# Mutating a nanobody against a UTRA domain-containing protein

Our target is a UTRA domain-containing protein from Micrococcales.

Target sequence: MVRRENWYFADDEPMQQGVTYIPSEVAEGTPLADSADMGKGSLYARFADRGYVIASIREEVSARMPGPDEARRLHIPDGIPVLEVLHTGIDTAGRPFEVTRFVMRADYNAVQYTMPINEEGAK

Starting nanobody, numbered sequentially along the chain: QVQLVESGGGLVQAGGSLRLSCAASGFLRDAFVSAWYRQAPGKEREWVAAIIGISGETKYADSVKGRFTISRDNAKNTVYLQMNSLKPEDTAVYYCYVIGRGEYWGQGTQVTVSA

Folding the sequences together gives this model.
Amino acid sequence: MVRRENWYFADDEPMQQGVTYIPSEVAEGTPLADSADMGKGSLYARFADRGYVIASIREEVSARMPGPDEARRLHIPDGIPVLEVLHTGIDTAGRPFEVTRFVMRADYNAVQYTMPINEEGAK
Amino acid sequence: QVQLVESGGGLVQAGGSLRLSCAASGFLRDAFVSAWYRQAPGKEREWVAAIIGISGETKYADSVKGRFTISRDNAKNTVYLQMNSLKPEDTAVYYCYVIGRGEYWGQGTQVTVSA
Repeated sequence: MVRRENWYFADDEPMQQGVTYIPSEVAEGTPLADSADMGKGSLYARFADRGYVIASIREEVSARMPGPDEARRLHIPDGIPVLEVLHTGIDTAGRPFEVTRFVMRADYNAVQYTMPINEEGAK
Repeated sequence: QVQLVESGGGLVQAGGSLRLSCAASGFLRDAFVSAWYRQAPGKEREWVAAIIGISGETKYADSVKGRFTISRDNAKNTVYLQMNSLKPEDTAVYYCYVIGRGEYWGQGTQVTVSA
């Protein structure tokens, strides 16, 4: 398994951490240990070169209190929860092949989505 | 170190059913994806089914859709694969796979489907 950490800052204050987990079978024969990857778009192109073509992304959002290590590393004051996002890349065969866990300070972050609606799809 | 213990494999006639279990030592709530893979003699290991995240959304390979059901019991730290309408082509070693704080494989359980 390849494990990659990413940190996101605003004005030198940490706001969130992302950890990407890539199965060994998916990562094999790629430069995924190279920190020079150009972000998710470049990462998905490398997966596609190996036959793992992204078809959809699944995100699961939950709230919880941070653990002590998370509170220290993200500078989270007492009483402030985190948003946790489990991001899963799904290939054209329906196989999950990439997982990213984001941990976000809830006082600095929001999760936003826009869902287009038409008359027949309205709920 | 986390261990995955598989059970429920065996010999079954075509059209029969088996239920595989994968018991994990104390960490399935931290698992992001739990899955089943299989490997037939002379073939590459192939993905069969997965259960994802807290919601437990399930995904299946086309070859098993409608016949196999993946599920989990978080209280027992166990993942299941219910296999119905088994075919000789389902003969393989079935592996439990979990990815979360680490990547873990079971040692496999043999499933043999006779004509």

Every structure and outcome here is a model's prediction, plausible but never checked by measurement.

## 1. E103D

The predicted change in binding for E103D is a decrease. In the starting binder, E103 of CDR3 hydrogen-bonds to the backbone of target M1 and S24, makes a further hydrogen bond to S24, and rests against M1 and P23. Aspartate keeps the charge but may be one carbon too short, and the mutant has no reliable pose.

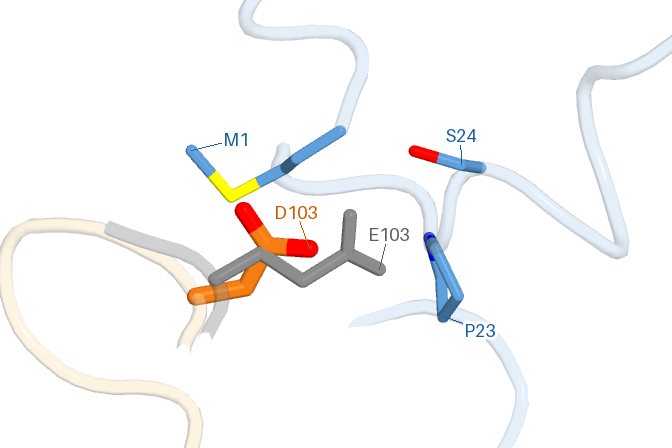
E103D overlaid on the earlier pose near target M1, P23 and S24, with the old side chain gray, the new one orange and target residues blue. Throughout, dashed lines are the polar contacts of just the one model drawn; some don't hold up in repeat predictions, and the text doesn't count them.

## 2. E103L

Following E103L, the binder is expected to bind more weakly. Leucine offers bulk, but its side chain cannot accept glutamate's hydrogen bonds, and again the model cannot place the binder with confidence. We can infer that this spot needs both reach and polarity.

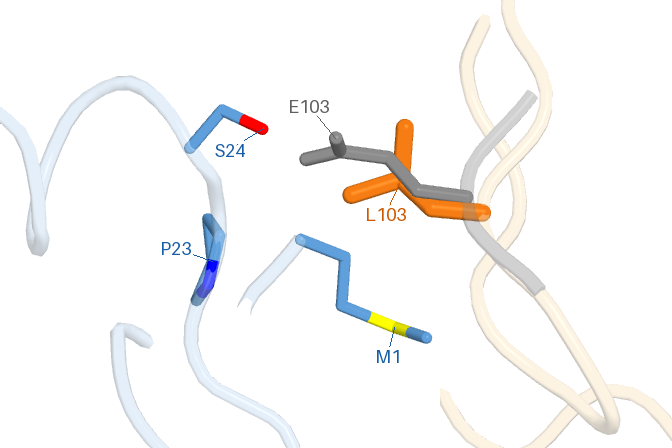
E103L overlaid on the earlier pose near target M1, P23 and S24.

## 3. E57R

With E57R, modelled engagement with the target likely fades. E57, in CDR2, lies against target R58 and forms a salt bridge with it. Reversing the charge plausibly turns attraction into repulsion, though no dependable pose emerges to show it.

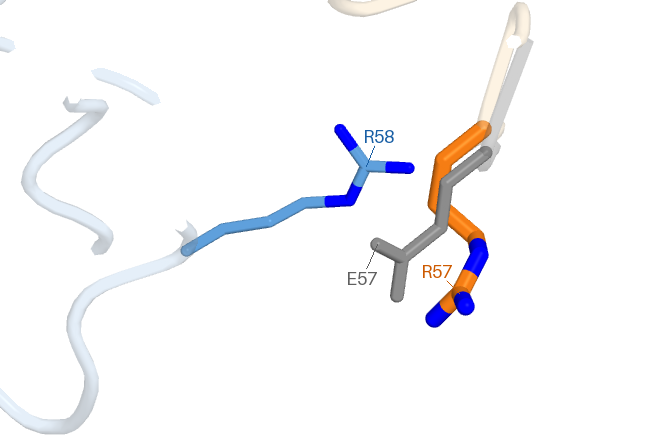
E57R beside target R58.

## 4. I52E

By the model's reckoning, I52E is a far weaker binder than the current lead. I52, also in CDR2, nestles against target R58, T88 and P96, and makes a backbone hydrogen bond to R58. The mutant's placement is uncertain, but burying a carboxylate here probably costs more than the nearby arginine can repay.

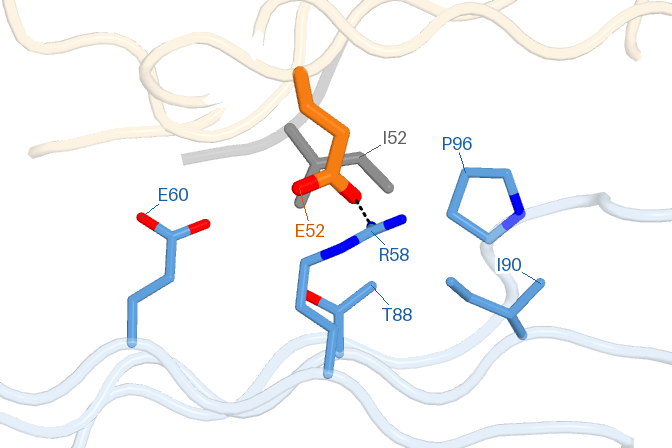
I52E among target R58, E60, T88, I90 and P96.

## 5. I54A

Looking at I54A, the computed verdict is neutral. Alanine gives up this CDR2 residue's packing against target E60 but keeps the backbone hydrogen bond to it. The isoleucine side chain seems to contribute little, and we keep the current lead.

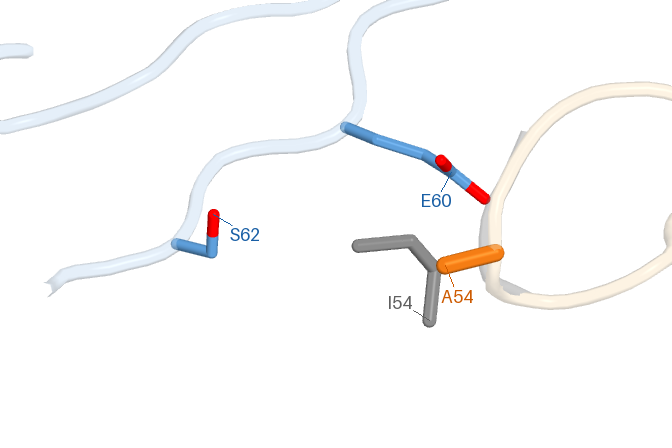
I54A near target E60 and S62.

## 6. S34T

If we introduce S34T, the binder is predicted to bind more strongly. Neither residue at this CDR1 position steadily touches the target, so the effect is presumably indirect. Binder R101 gains a salt bridge with target E84 and leans on the target's own R101, while approaching the like charge of R64. Meanwhile, binder F32 loses contact with target L86, V99 and R101. This mutant becomes the current lead.

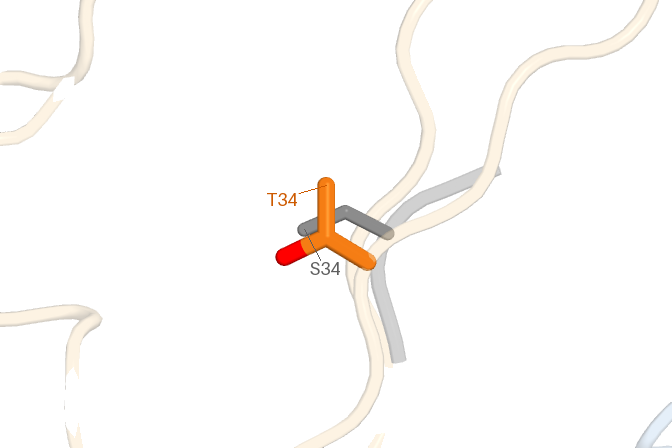
S34T, with no target residue close enough to draw.

## 7. I52V, G53H and G100F

For I52V, G53H and G100F together, the predicted change is a large decrease in binding. In the current lead, G53 of CDR2 grazes target E60 and L86, and G100 of CDR3 grazes target Y21, V99 and R101. Rings may not fit where these glycines sit, but with three mutations and no trustworthy pose, we cannot assign blame.

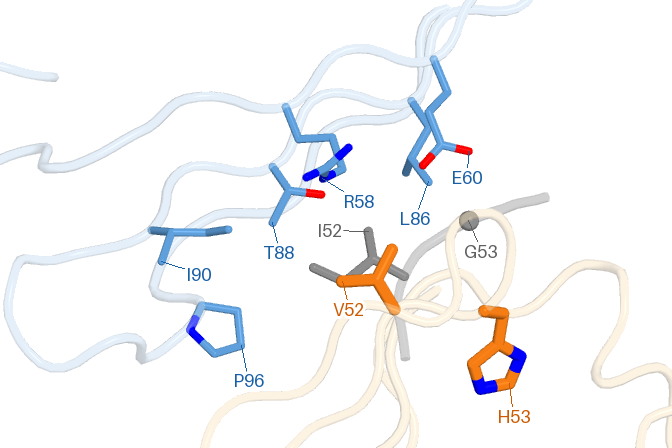
I52V and G53H near target R58, E60, L86, T88, I90 and P96.

## 8. G53A

Following G53A, the binder is expected to bind much more weakly. Just one added methyl group beside target E60 and L86 leaves the model unsure where the binder sits. Either space is very tight, or the loop needs a backbone shape that only glycine adopts easily. Both readings also fit the histidine we just saw.

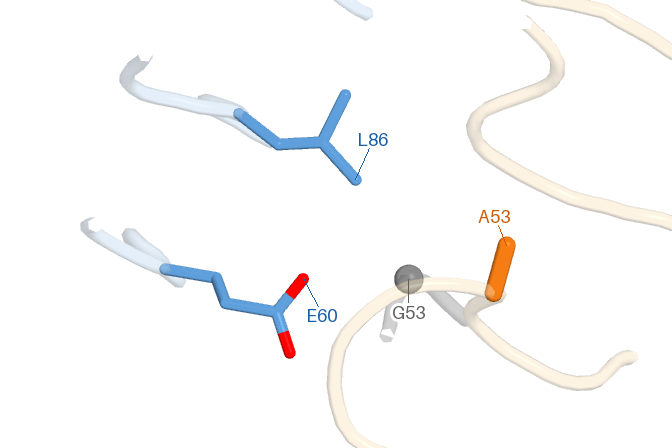
G53A overlaid on the earlier pose near target E60 and L86.

## 9. I99L

With I99L, modelled engagement likely intensifies. This CDR3 residue trades contact with target Y21 for M1, while keeping P23. Binder F32 now lies against target Y21, L86 and V99, and binder R101 gives up the contacts it gained with S34T. Leucine branches farther from the backbone, which may let the hydrophobic surfaces settle together better. We carry it forward.

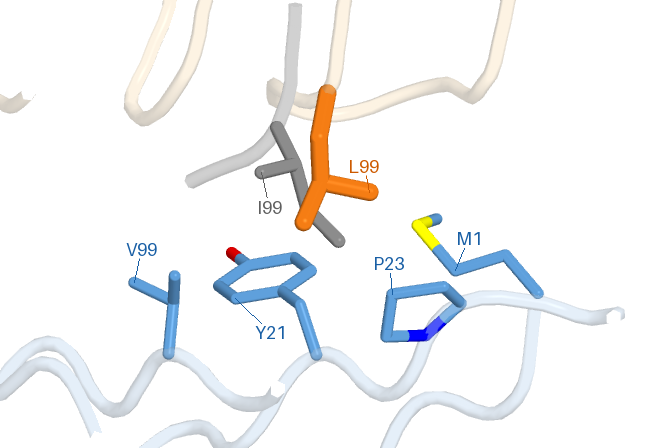
I99L near target M1, Y21, P23 and V99.

## 10. E103L

By the model's reckoning, E103L now gives a far weaker binder than the current lead. Glutamate still hydrogen-bonds to target M1 and S24 in that lead, and leucine again yields no credible pose. The mutations we have kept apparently cannot substitute for this polar anchor.

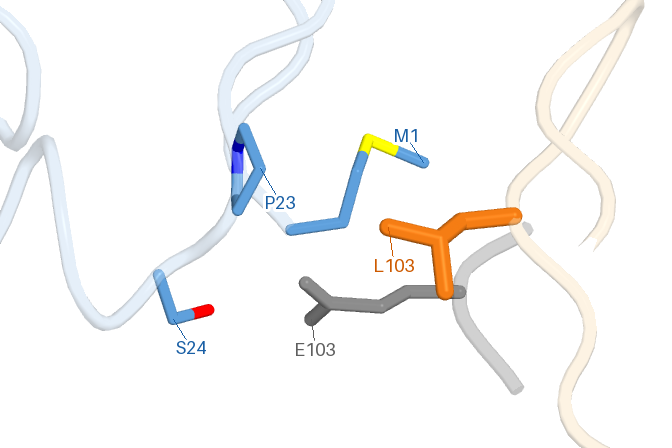
E103L near target M1, P23 and S24.

## 11. I52Q

Looking at I52Q, the computed verdict is strongly unfavorable. Glutamine is uncharged, yet like glutamate it leaves the pose unresolved. So charge is probably not the whole problem: the patch formed by target R58, T88 and P96 seems to prefer a compact, nonpolar partner.

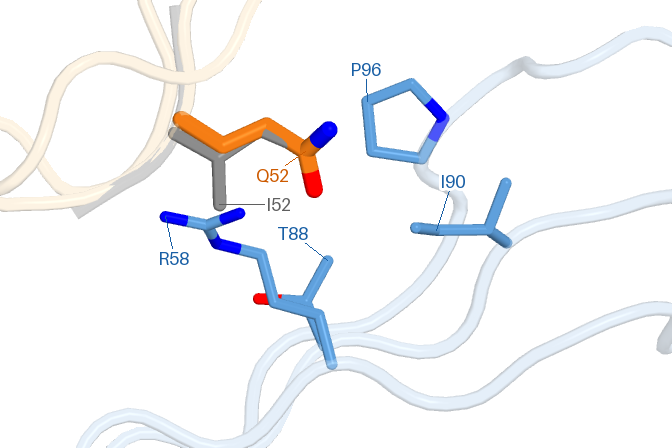
I52Q among target R58, T88, I90 and P96.

## 12. I54Y

If we introduce I54Y, the binder is predicted to bind more strongly. In the current lead, I54 offers only its backbone hydrogen bond to target E60. Tyrosine keeps that, lies against E60 and L86, and hydrogen-bonds to E84. Its ring and hydroxyl appear to use surface that isoleucine and alanine leave unused. Nearby, binder I52 gains contact with target I90 and loses its backbone bond to R58. This is our new lead.

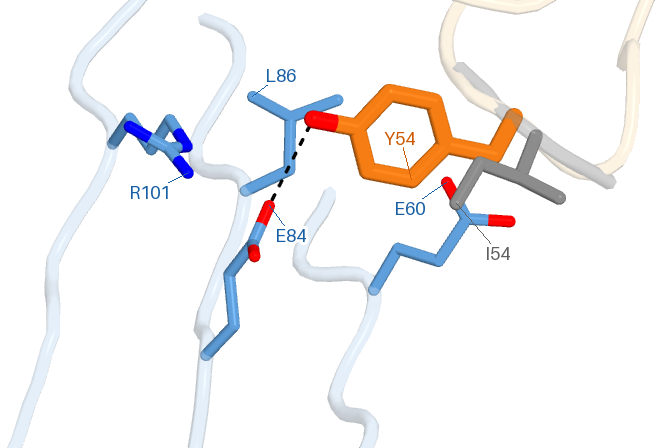
I54Y near target E60, E84, L86 and R101.

## 13. I52V

For I52V alone, the predicted change in binding is essentially none. Valine retains target R58, T88 and P96 but falls short of I90, while binder Y54 adds packing against target E84. A smaller branched hydrocarbon seems sufficient, which casts suspicion on the glycine mutations in mutant 7. The current lead stays.

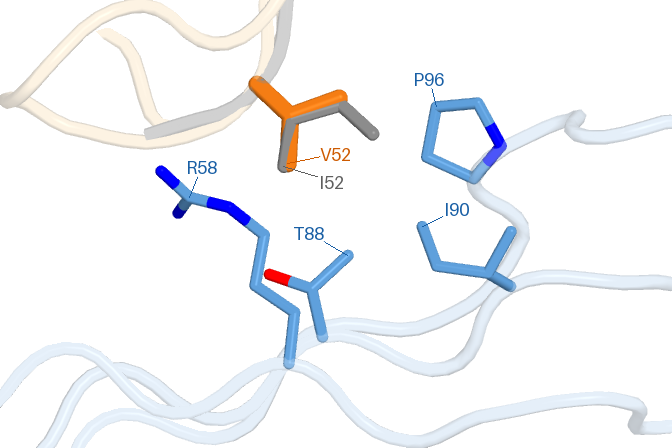
I52V among target R58, T88, I90 and P96.

## 14. F32L

Following F32L, the binder is expected to bind more weakly. F32, in CDR1, spans Y21, L86, V99 and R101 on the target's strands. Leucine keeps the first three but misses the arginine. Binder Y54 and L99 pick up contacts with target E84 and Y21 respectively, yet these apparently cannot replace a broad aromatic face.

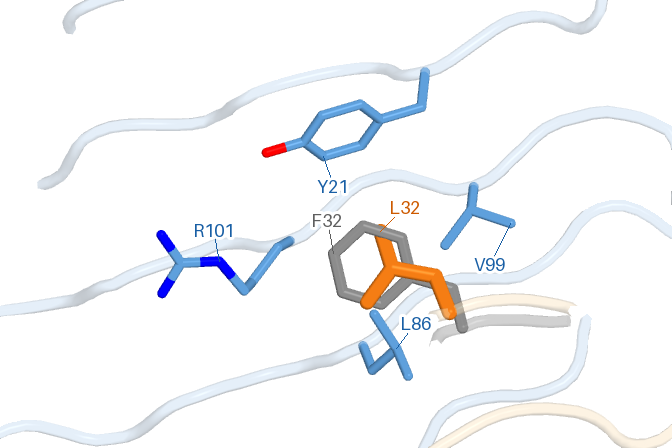
F32L near target Y21, L86, V99 and R101.

## 15. Y54K, L99V and G100D

With Y54K, L99V and G100D, modelled engagement likely fades sharply. K54 forms a salt bridge with target E84 but loses tyrosine's packing on E60 and L86. The new valine touches target Y21 and V99 instead of M1 and P23, and D100 only brushes Y21. Binder E103 also slips off target P23, and binder R45 loses a salt bridge with target E25. We cannot separate the causes, but a new ion pair does not guarantee a gain.

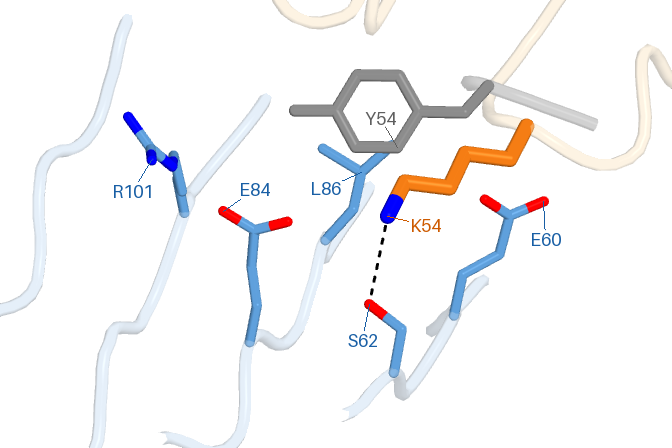
Y54K near target E60, S62, E84, L86 and R101.

## 16. F32S

By the model's reckoning, F32S is a weaker binder than the current lead. Serine still touches target L86 and V99 and hydrogen-bonds to target R101, as do binder Y54 and the backbone of D30. But it loses target Y21, and Y54 leaves L86. As with leucine, the missing ring seems to outweigh the new contacts.

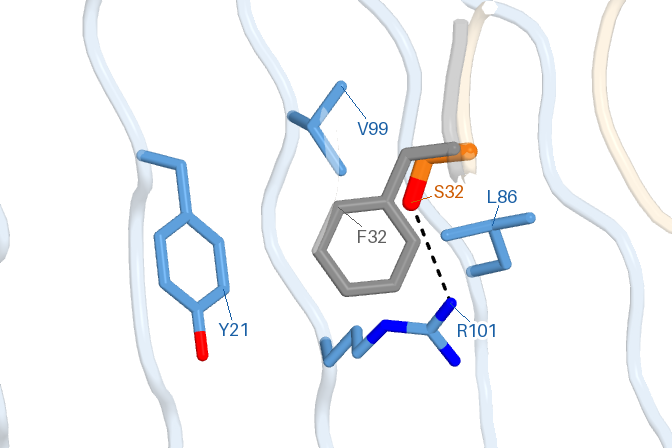
F32S near target Y21, L86, V99 and R101.

## 17. G100D, R101Y and E103P

Looking at G100D, R101Y and E103P together, the computed verdict is strongly unfavorable. Tyrosine removes a close approach of like charges between binder R101 and target R101. However, proline removes the glutamate that bonds to target M1 and S24, and aspartate may crowd the space by Y21. Losing E103 is a reasonable suspect, but no convincing pose emerges and no mutation is isolated.

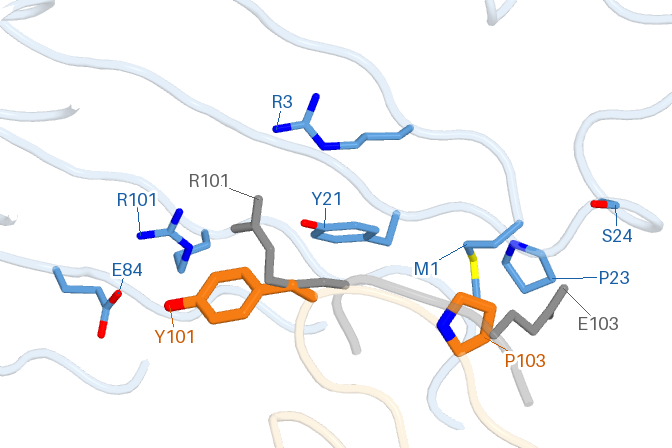
E103P and R101Y near target M1, R3, Y21, P23, S24, E84 and R101.

## 18. L99I

If we introduce L99I, the binder is predicted to bind far less strongly. The restored isoleucine touches target M1 and P23, as leucine does, and adds Y21, so the contacts do not explain the drop. The direction agrees with mutant 9, suggesting that side-chain shape matters here.

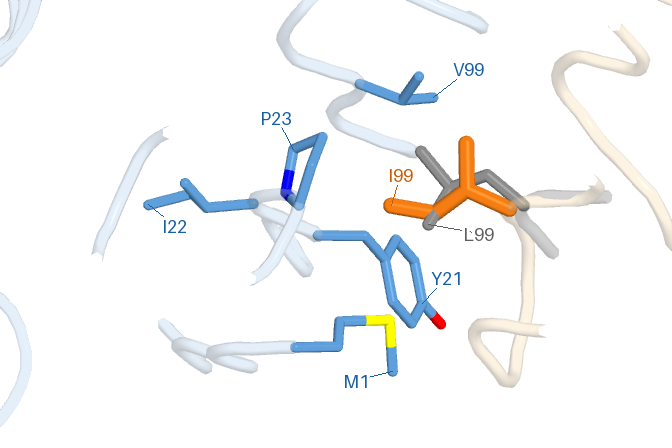
L99I near target M1, Y21, I22, P23 and V99.

## 19. V33I, I52V and S55K

For V33I, I52V and S55K together, the predicted change is an increase in binding. I33, in CDR1, keeps target P96 and extends to target V99. V52 lets go of I90 and regains the backbone bond to R58. K55, in CDR2, gives up serine's side-chain hydrogen bonds to R58 and E60 but keeps the backbone bond to E60 and lies against that acidic residue. Binder R45 loses its salt bridge with target E25.

Since I52V alone is neutral, the gain may come from V33I, S55K or the combination. We keep all three.

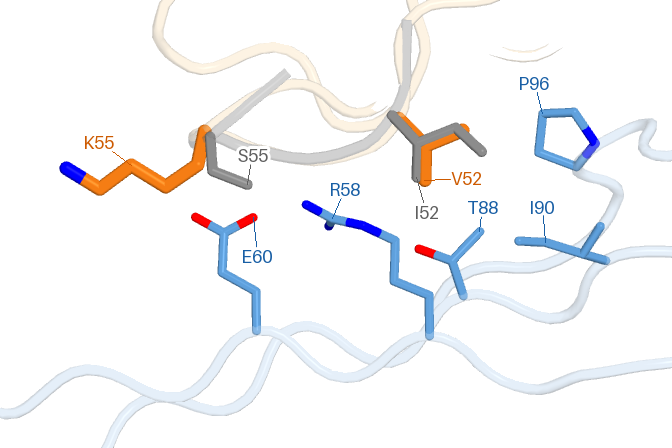
I52V and S55K near target R58, E60, T88, I90 and P96.

## What this target wants from a binder

That last mutant is our best design overall. It carries V33I, S34T, I52V, I54Y, S55K and I99L, has a confidently modelled interface, and is predicted to bind far better than the starting nanobody.

Final sequence: QVQLVESGGGLVQAGGSLRLSCAASGFLRDAFITAWYRQAPGKEREWVAAIVGYKGETKYADSVKGRFTISRDNAKNTVYLQMNSLKPEDTAVYYCYVLGRGEYWGQGTQVTVSA

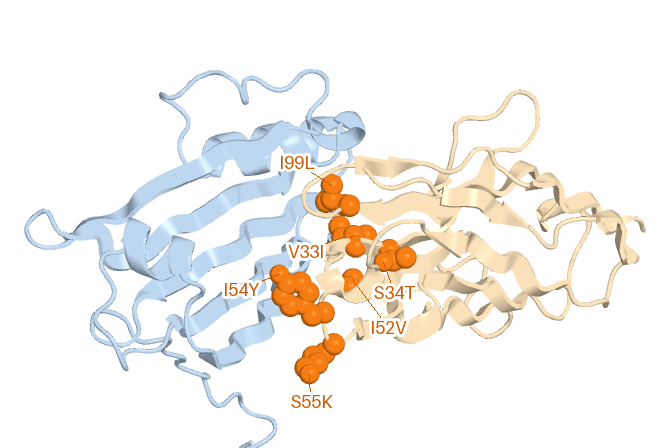
The final complex, with the target pale blue, the binder pale orange and side chains that differ from the start as orange spheres.

The predictions favor a nonpolar center. Binder position 32 wants an aromatic ring across target Y21, L86, V99 and R101. Position 52 wants isoleucine or valine against R58, T88 and P96, and position 99 prefers leucine against M1 and P23. Binder I33, A50 and framework W47 also cover target P96, though none is tested alone.

Around that center, they favor well-placed polar groups: binder E103 for target M1 and S24, E57 for R58, and Y54 reaching E84 and R101. The backbones of binder residues 54 and 55 hold target E60, and threonine at 34 appears to help indirectly.

They argue against shortening E103 or making it nonpolar, reversing the charge at 57, putting polar side chains at 52, removing the ring at 32, and enlarging G53. Keeping G100 is prudent too, although its replacements appear only alongside other mutations.